# A nanobody against a bacterial Hpt domain

A tyrosine stands out from one of the target's helices, offering both a flat ring to lean on and a hydroxyl for hydrogen bonding. It belongs to a mostly helical site on a bacterial Hpt domain-containing protein, and the binder is a 125-residue nanobody. All structures and binding outcomes here come from models, and none has been measured.

Target sequence: MTGDGLSSPVDLSYLQEYTDGDTEMIASLLDVFRETVSESLEVLKSAIQDPSMASWKSAAHKLKGAAGYVGATHMKALCDTAQNMDEGTLEEKQARFNEILYSYERVTLFLKERKL

Starting nanobody: QVQLVETGGGLVQAGGSLRLSCAASGRLTDEIIVAWFRQAPGTEREFVALILSEDLILYADSVKGRFVISRDNDKNMAYLQMNSLKSEDTAIYYCGARRYDPRHIGGKPSRYAYWGQGTQVTVSS

In silico complex, binder last:
Amino acid sequence: MTGDGLSSPVDLSYLQEYTDGDTEMIASLLDVFRETVSESLEVLKSAIQDPSMASWKSAAHKLKGAAGYVGATHMKALCDTAQNMDEGTLEEKQARFNEILYSYERVTLFLKERKL
Amino acid sequence: QVQLVETGGGLVQAGGSLRLSCAASGRLTDEIIVAWFRQAPGTEREFVALILSEDLILYADSVKGRFVISRDNDKNMAYLQMNSLKSEDTAIYYCGARRYDPRHIGGKPSRYAYWGQGTQVTVSS
Repeated sequence: MTGDGLSSPVDLSYLQEYTDGDTEMIASLLDVFRETVSESLEVLKSAIQDPSMASWKSAAHKLKGAAGYVGATHMKALCDTAQNMDEGTLEEKQARFNEILYSYERVTLFLKERKL
Repeated sequence: QVQLVETGGGLVQAGGSLRLSCAASGRLTDEIIVAWFRQAPGTEREFVALILSEDLILYADSVKGRFVISRDNDKNMAYLQMNSLKSEDTAIYYCGARRYDPRHIGGKPSRYAYWGQGTQVTVSS
């Protein structure tokens, strides 16, 4: 990962400040993040087929919040875009879901490489 | 401004359960973190759990899987359900409250402006 500040899946400096550098607190926060994302991604995926946007927006909102708490700013932005959809075709929702899933996979790999 | 009162402490055998309550005099809104800390004699006050919402709940490693924090904003109450208690859980338990700041989650006692008087929990072996 370059030090130029572009493309990091997680802002570790944010996490350090947010938790007052408490490594146990960081670990707890990341556990909550993984649990929330796992559950909310399932809901978001199921909502692709739902012509109502209610479940879609609710899941996207939870994903956005979880990404924000851990400094996953790119993932948060993708979730914000999904949350703000007033309507969407199946194809459009599938594309937003795939982008969010990919961003989560990047976050997961980034954290694994750092033993977090 | 906000007064907090803890109740529910007491003596319990190891393996038992207790439920602590924290009553707030002011309104507990979505902007208020409520946390539980505990202090054993000769130690510093340590983090136990915090809650902002159902989507942001954190636990200390020592209590994960055994304790459950919750809140009821309509009743201005927060709770700590303590299961599978161990002698190491013996302490005075304090509830604290602070306004959520997105720059600081608030795992340290110094981040909290409002505290209850504490309630004693004693776990006998």

Numbering is sequential along each chain and follows no antibody scheme. That tyrosine is target Y69, and at the start nanobody L56, in the CDR2 loop, rests against it. CDR3 meets target Y14, Y18 and D20, while framework residues reach target E24, M25 and D31. Every replacement is made in the nanobody, and each variant is built from and compared with the reference, the best design so far.

## The loops around the target's tyrosines

Q: D55 in CDR2 only grazes target V32, K62 and Y69. What does D55R do?

A: The variant is predicted to bind far worse, and no reliable pose emerges. A long, positive arginine may be crowded here or repelled by target K62.

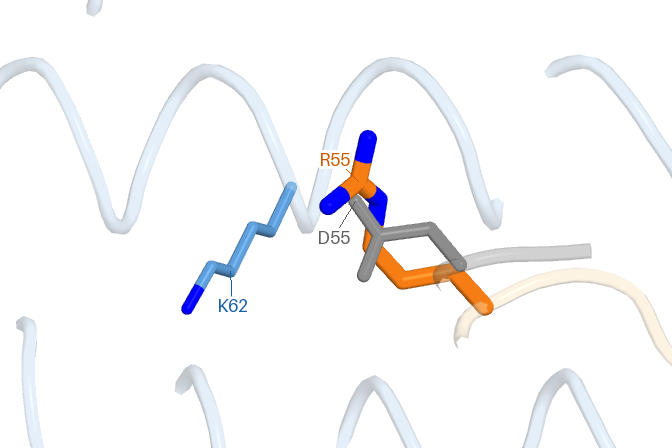
D55R beside target K62, with the old side chain gray, the new one orange and target residues blue. In every panel, a dashed line is a polar contact in that particular model; some don't hold up in repeat predictions, and the text doesn't count them.

Q: Y100 in CDR3 hydrogen-bonds to target Y18 and packs against it. How does Y100H fare?

A: It outperforms the reference in silico and takes its place. Histidine keeps the hydrogen bond, though the packing on Y18 goes, as does nanobody I105's contact with target T19. The smaller ring may fit more easily, but the contacts do not explain the gain.

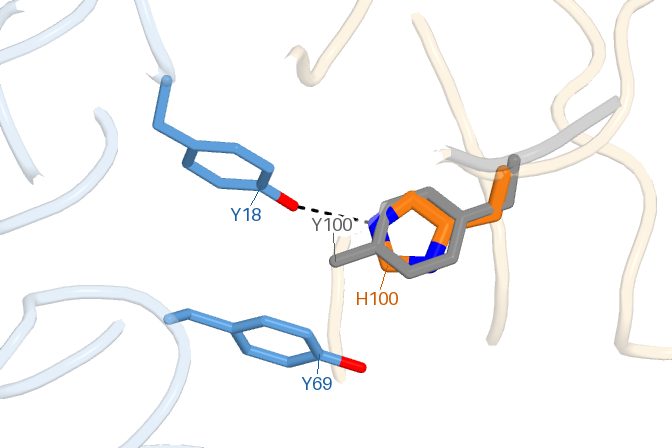
Y100H with target Y18 and Y69.

Q: S53 in CDR2 has no lasting contact with the target. What follows from S53D?

A: Predicted binding is about the same, so the reference keeps serine. The aspartate merely brushes target Y69, probably too lightly to matter.

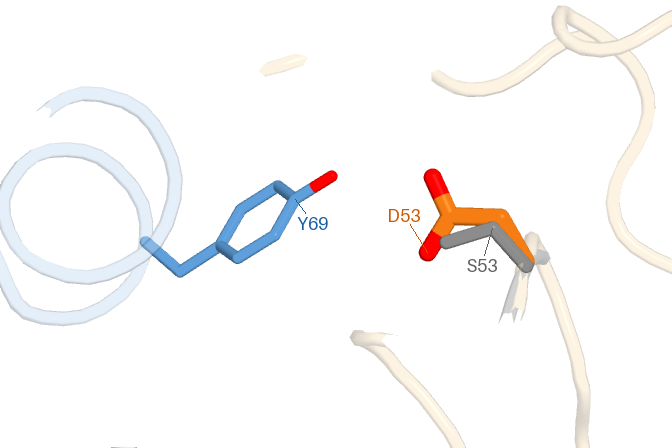
S53D with target Y69.

Q: P102 in CDR3 hydrogen-bonds through its backbone to target Y14. What about P102N?

A: This variant is predicted to bind better and becomes the reference. Asparagine makes the same backbone bond, so no new contact accounts for the result. Removing proline's rigid ring may let the loop settle more comfortably.

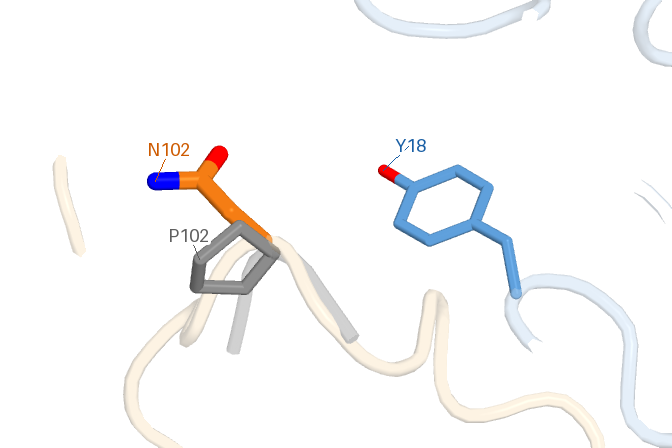
P102N with target Y18.

## CDR3 at target D20 and its surroundings

Q: K108 in CDR3 lies against target D20. How does K108R compare?

A: The two are about level in silico, and lysine stays. Arginine keeps the packing and adds a salt bridge to D20 and a hydrogen bond to its backbone. Competition from water may leave such bonds worth little.

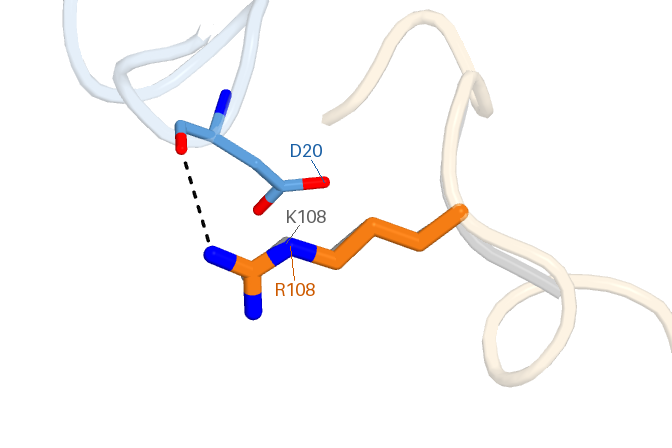
K108R with target D20.

Q: D55 now packs against target K62, N102 bonds to target Y14, and R111 in CDR3 forms a salt bridge with target D20. What happens with D55N, N102F and R111S together?

A: The combination underperforms in silico and is dropped. F102 keeps the backbone bond, N55 only skims target V32, T36, K62 and Y69, and S111 makes no consistent contact. The lost salt bridge is a plausible cost, though no replacement is isolated.

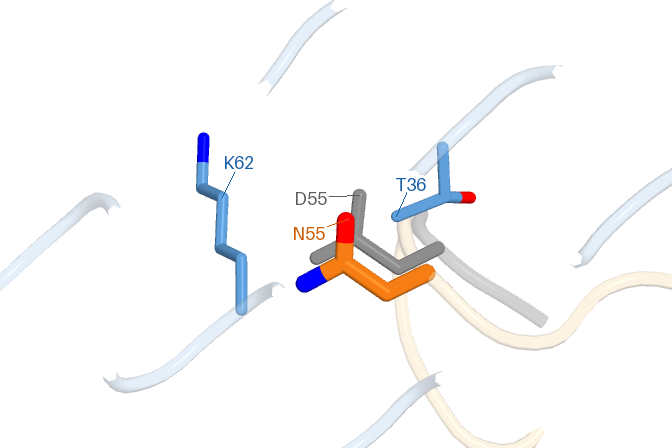
D55N with target T36 and K62.

Q: Y59 in CDR2 grazes target S28. I105 in CDR3 shares a backbone-to-backbone hydrogen bond with target Y18 and packs on Y18 and M25, while K108 lies against target D20. What is the effect of Y59L, I105M and K108Y?

A: Predicted binding is much worse, so none is kept. L59 still grazes S28 and Y108 still meets D20. M105 retains isoleucine's contacts and adds target T19 and L29, and nanobody K64 gains a hydrogen bond to S28. These contacts do not explain the drop, although methionine's flexibility or the lost positive charge near D20 could contribute.

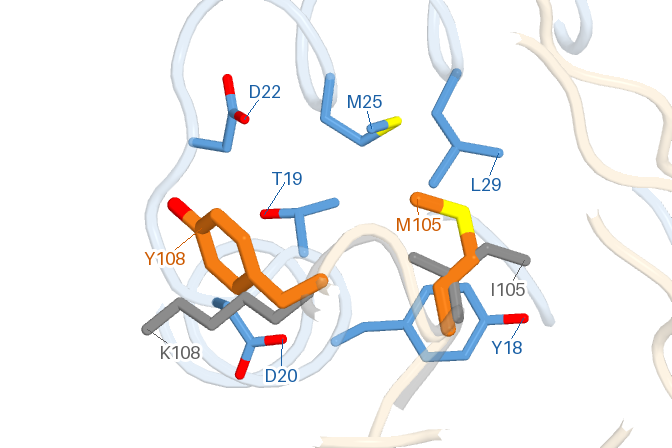
I105M and K108Y with target Y18, T19, D20, D22, M25 and L29.

Q: G106 in CDR3 makes no regular contact with the target. How does G106I turn out?

A: It underperforms badly in silico, with no dependable pose, and glycine stays. Glycine allows tight turns and takes up little room, so a branched side chain may distort the loop next to I105 or collide with the target.

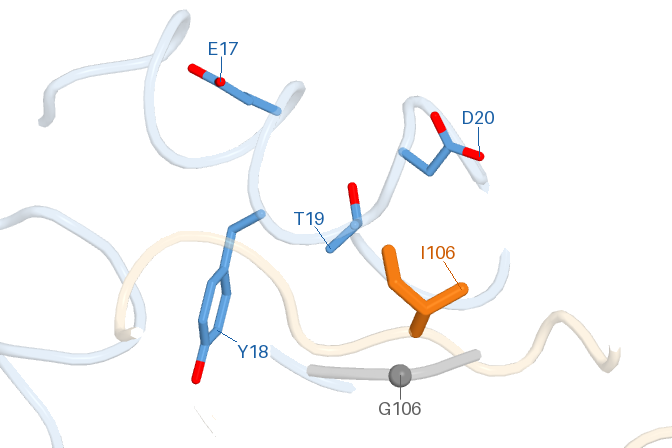
G106I with target E17, Y18, T19 and D20.

## CDR2 and the central hydrophobic surface

Q: S53 has no stable contact, D55 packs against target K62, and H104 in CDR3 rests on target E17. What do S53D, D55V and H104N do together?

A: The variant is predicted to bind better, and all three pass into the new reference. D53 hydrogen-bonds to target Y69, V55 nestles against target T36, K62, A66 and Y69, and N104 hydrogen-bonds to target D20. Nanobody L52, E54 and I105 also gain packing on target Y69, K62 and L29, respectively.

Valine plausibly suits this patch of methyl groups, ring and lysine stalk better than a carboxylate does. S53D alone made little difference earlier, but the credit here cannot be divided.

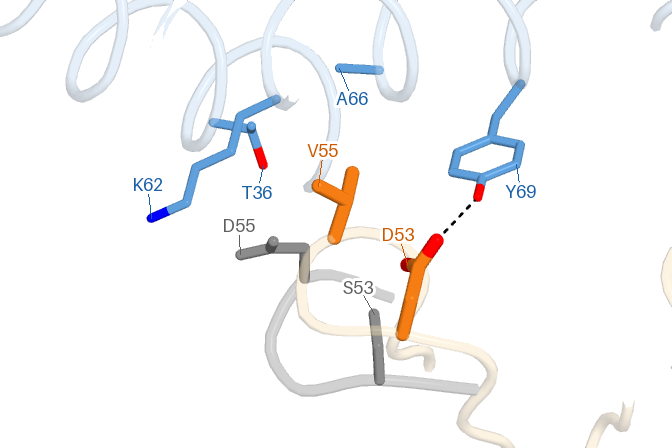
D55V and S53D with target T36, K62, A66 and Y69.

Q: D53 bonds to target Y69 and N102 to target Y14, while I105 bonds to target Y18 and packs on Y18, M25 and L29. What comes of D53F, N102Y and I105K?

A: The model predicts much worse binding and finds no convincing pose, so the reference stands. Lysine would bring a charge into a greasy patch, and phenylalanine cannot make aspartate's hydrogen bond. Either could hurt, as could the bulk of Y102.

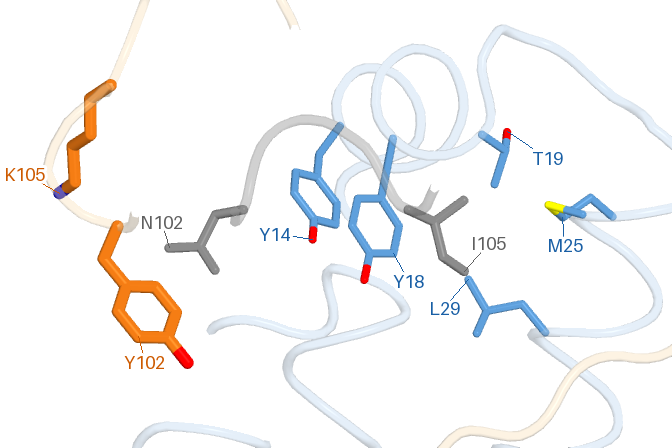
N102Y and I105K, overlaid on the reference's pose, with target Y14, Y18, T19, M25 and L29.

Q: In CDR2, L56 leans on target Y69 and L58 covers target M25, S28, L29 and V32. I105 meets target Y18, M25 and L29. How do L56M, L58A and I105V perform?

A: Together they underperform by a wide margin in silico and are discarded. M56 keeps Y69 and reaches Y18 and L29, but A58 retains only L29 and V105 only Y18. Nanobody N102 loses its bond to target Y14, while nanobody L50, V55 and N104 pick up target M25, G65 and E17, respectively. Shortening both 58 and 105 probably leaves the hydrophobic surface poorly filled.

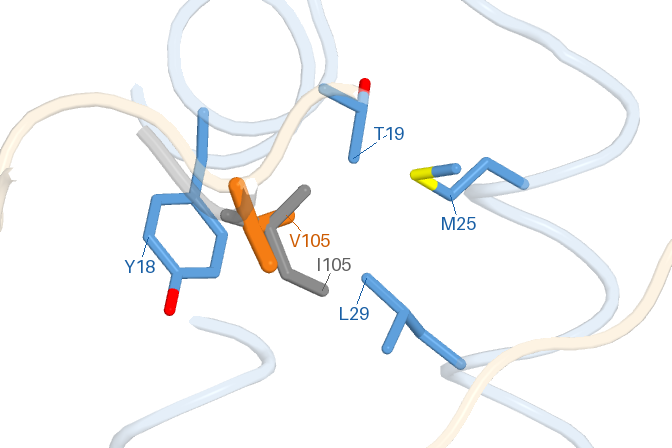
I105V with target Y18, T19, M25 and L29.

Q: I105 bonds to the backbone of target Y18 and packs on Y18, M25 and L29. What does I105L do alone?

A: Predicted binding hardly changes, and isoleucine is retained. Leucine preserves the bond and the packing on Y18 and M25 but lets go of L29. A hydrophobic side chain of the same size appears sufficient.

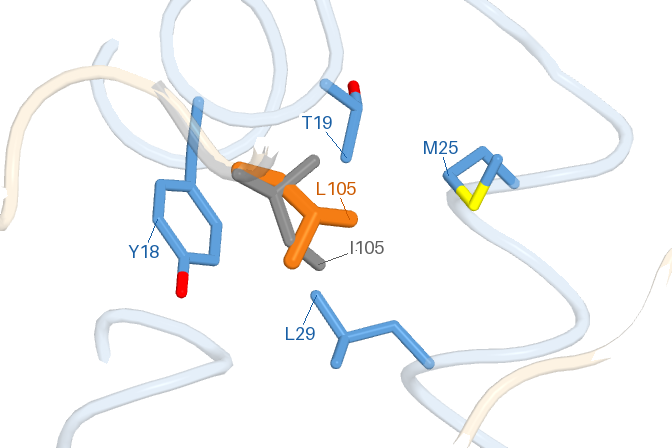
I105L with target Y18, T19, M25 and L29.

Q: V55 sits against target T36, K62, A66 and Y69, L56 leans on Y69, and R111 pairs with target D20. What is the result of V55N, L56F and R111N?

A: This set is predicted to bind far worse and is not adopted. F56 extends its reach to target Y18 and L29, but N55 holds only K62 and N111 scarcely meets D20. Nanobody D53 loses its bond to Y69, and E54 its packing on K62. A loosened CDR2 and the missing salt bridge are both likely contributors.

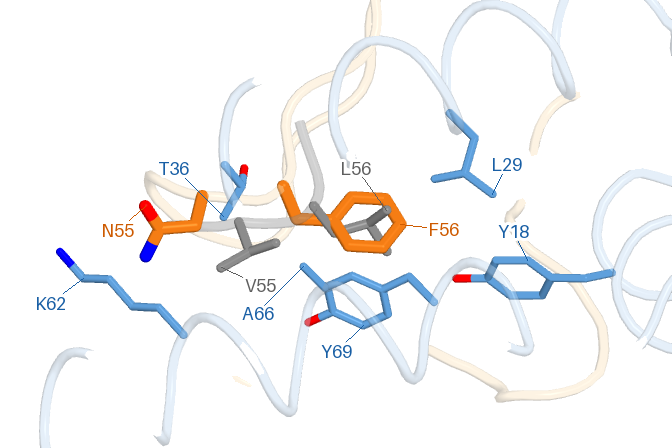
V55N and L56F with target Y18, L29, T36, K62, A66 and Y69.

## The acidic rim and the surroundings of target Y69

Q: K108 still lies against target D20. What does K108R do in the present reference?

A: It again performs about equally in silico, so lysine remains. Arginine packs on D20 and bonds to its backbone, this time without a salt bridge. Either positive side chain seems to serve.

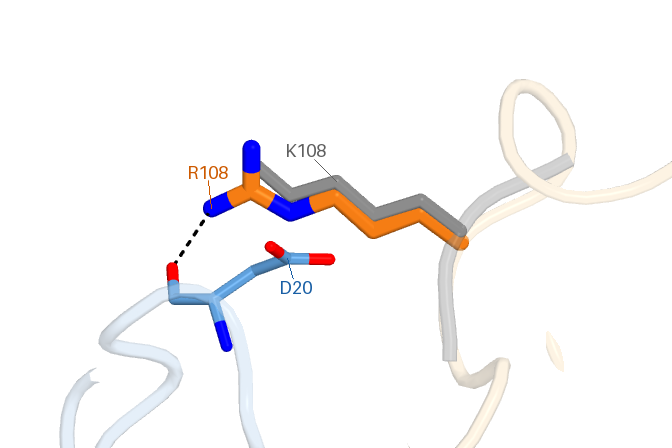
K108R with target D20.

Q: L56 packs against target Y69. How does L56A fare?

A: Predicted binding is far worse, with no trustworthy pose, and leucine stays. Since this is the only replacement, the leucine side chain evidently matters to the model. Alanine probably leaves a gap beside the tyrosine ring.

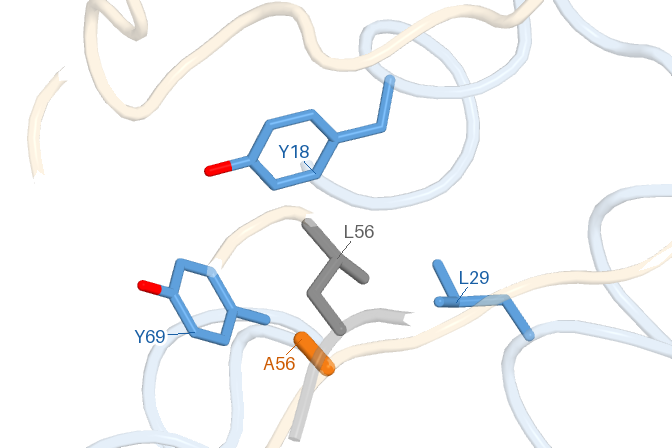
L56A with target Y18, L29 and Y69.

Q: R103 in CDR3 forms a salt bridge with target E17. What follows from R103Y?

A: The variant roughly matches the reference in silico and is not carried forward. Tyrosine only brushes target E17 and Y18, and nanobody N102 loses its bond to target Y14. Neither that bond nor the salt bridge appears essential.

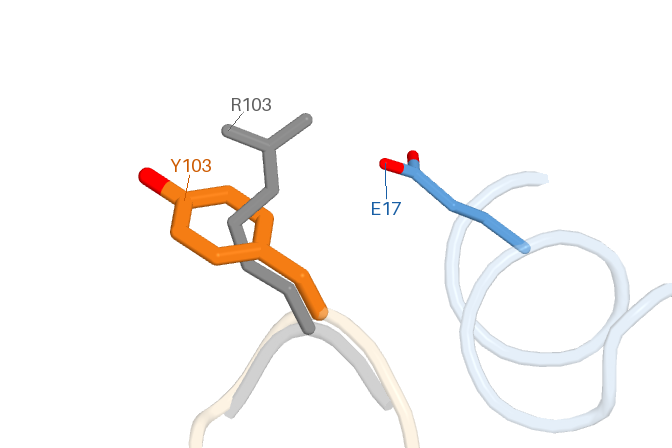
R103Y with target E17.

Q: V55 packs on target T36, K62, A66 and Y69. H100 bonds to target Y18 and now packs on Y18 and Y69, and K108 lies against target D20. What do V55D, H100Y and K108L produce?

A: The variant underperforms heavily in silico and is set aside. D55 trades valine's packing for a salt bridge with K62, Y100 keeps Y18 but not Y69, and L108 still meets D20. Nanobody L52 and D53 lose Y69, and E54 loses K62. New bonds from nanobody N104 to the backbone of target E17 and Y18, and packing of R111 on D20, do not compensate. Weaker enclosure of Y69 is a likely cause, though the replacements cannot be separated.

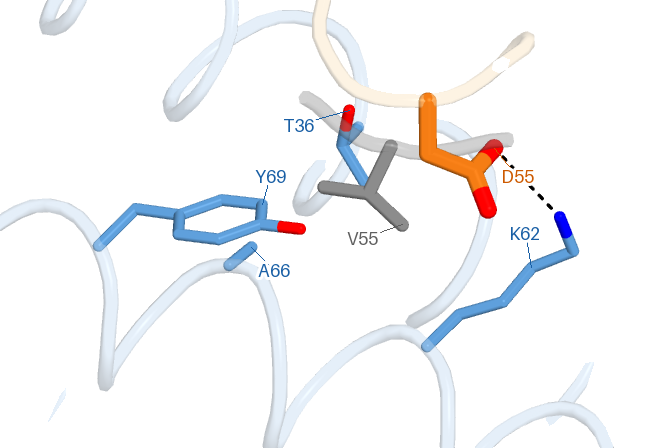
V55D with target T36, K62, A66 and Y69.

Q: L52 in CDR2 rests on target Y69. How does L52F compare?

A: It is predicted to bind about as well, and the reference keeps leucine. Phenylalanine also rests on Y69, suggesting room for a ring but no advantage from one.

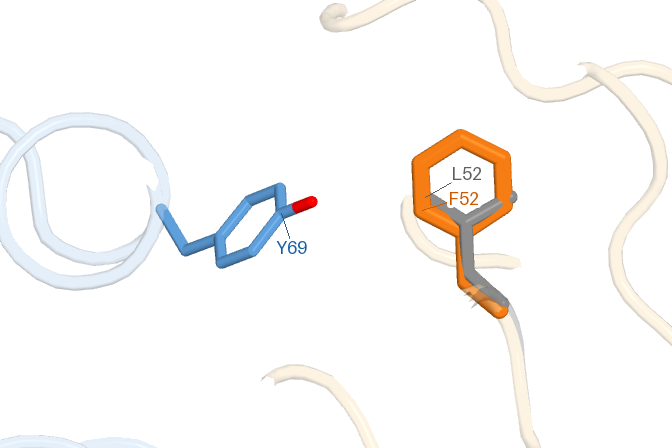
L52F with target Y69.

## The whole interface

The best design carries S53D, D55V, Y100H, P102N and H104N. It is predicted to bind far better than the starting nanobody, and its interface is modelled with confidence.

Final nanobody: QVQLVETGGGLVQAGGSLRLSCAASGRLTDEIIVAWFRQAPGTEREFVALILDEVLILYADSVKGRFVISRDNDKNMAYLQMNSLKSEDTAIYYCGARRHDNRNIGGKPSRYAYWGQGTQVTVSS

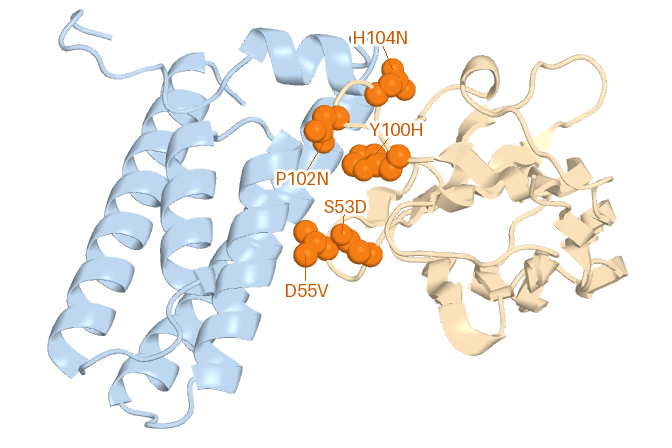
The final complex, with the target pale blue, the nanobody pale orange and side chains that differ from the start as orange spheres.

The predictions favor enclosing target Y69 with nanobody L56, a compact hydrophobic residue such as valine at 55, and leucine or phenylalanine at 52. D53 adds a hydrogen bond, although both it and V55 enter the design as part of a group.

Over target M25 and L29, the models favor keeping L58 and having isoleucine or leucine at 105, whose backbone bonds to target Y18. They prefer histidine to tyrosine at 100, asparagine to proline at 102, and glycine to isoleucine at 106. Target D20 is met by N104, R111 and either lysine or arginine at 108, whereas the salt bridge from R103 to target E17 seems dispensable.

The clearest things to avoid, each computed to be very costly alone, are arginine at 55, alanine at 56 and isoleucine at 106. Combined replacements also caution against shrinking 58 and 105, putting a charge at 105, or removing the positive charges near target D20. In these predictions, well-fitted hydrophobic packing appears to count for more than extra polar bonds at the rim.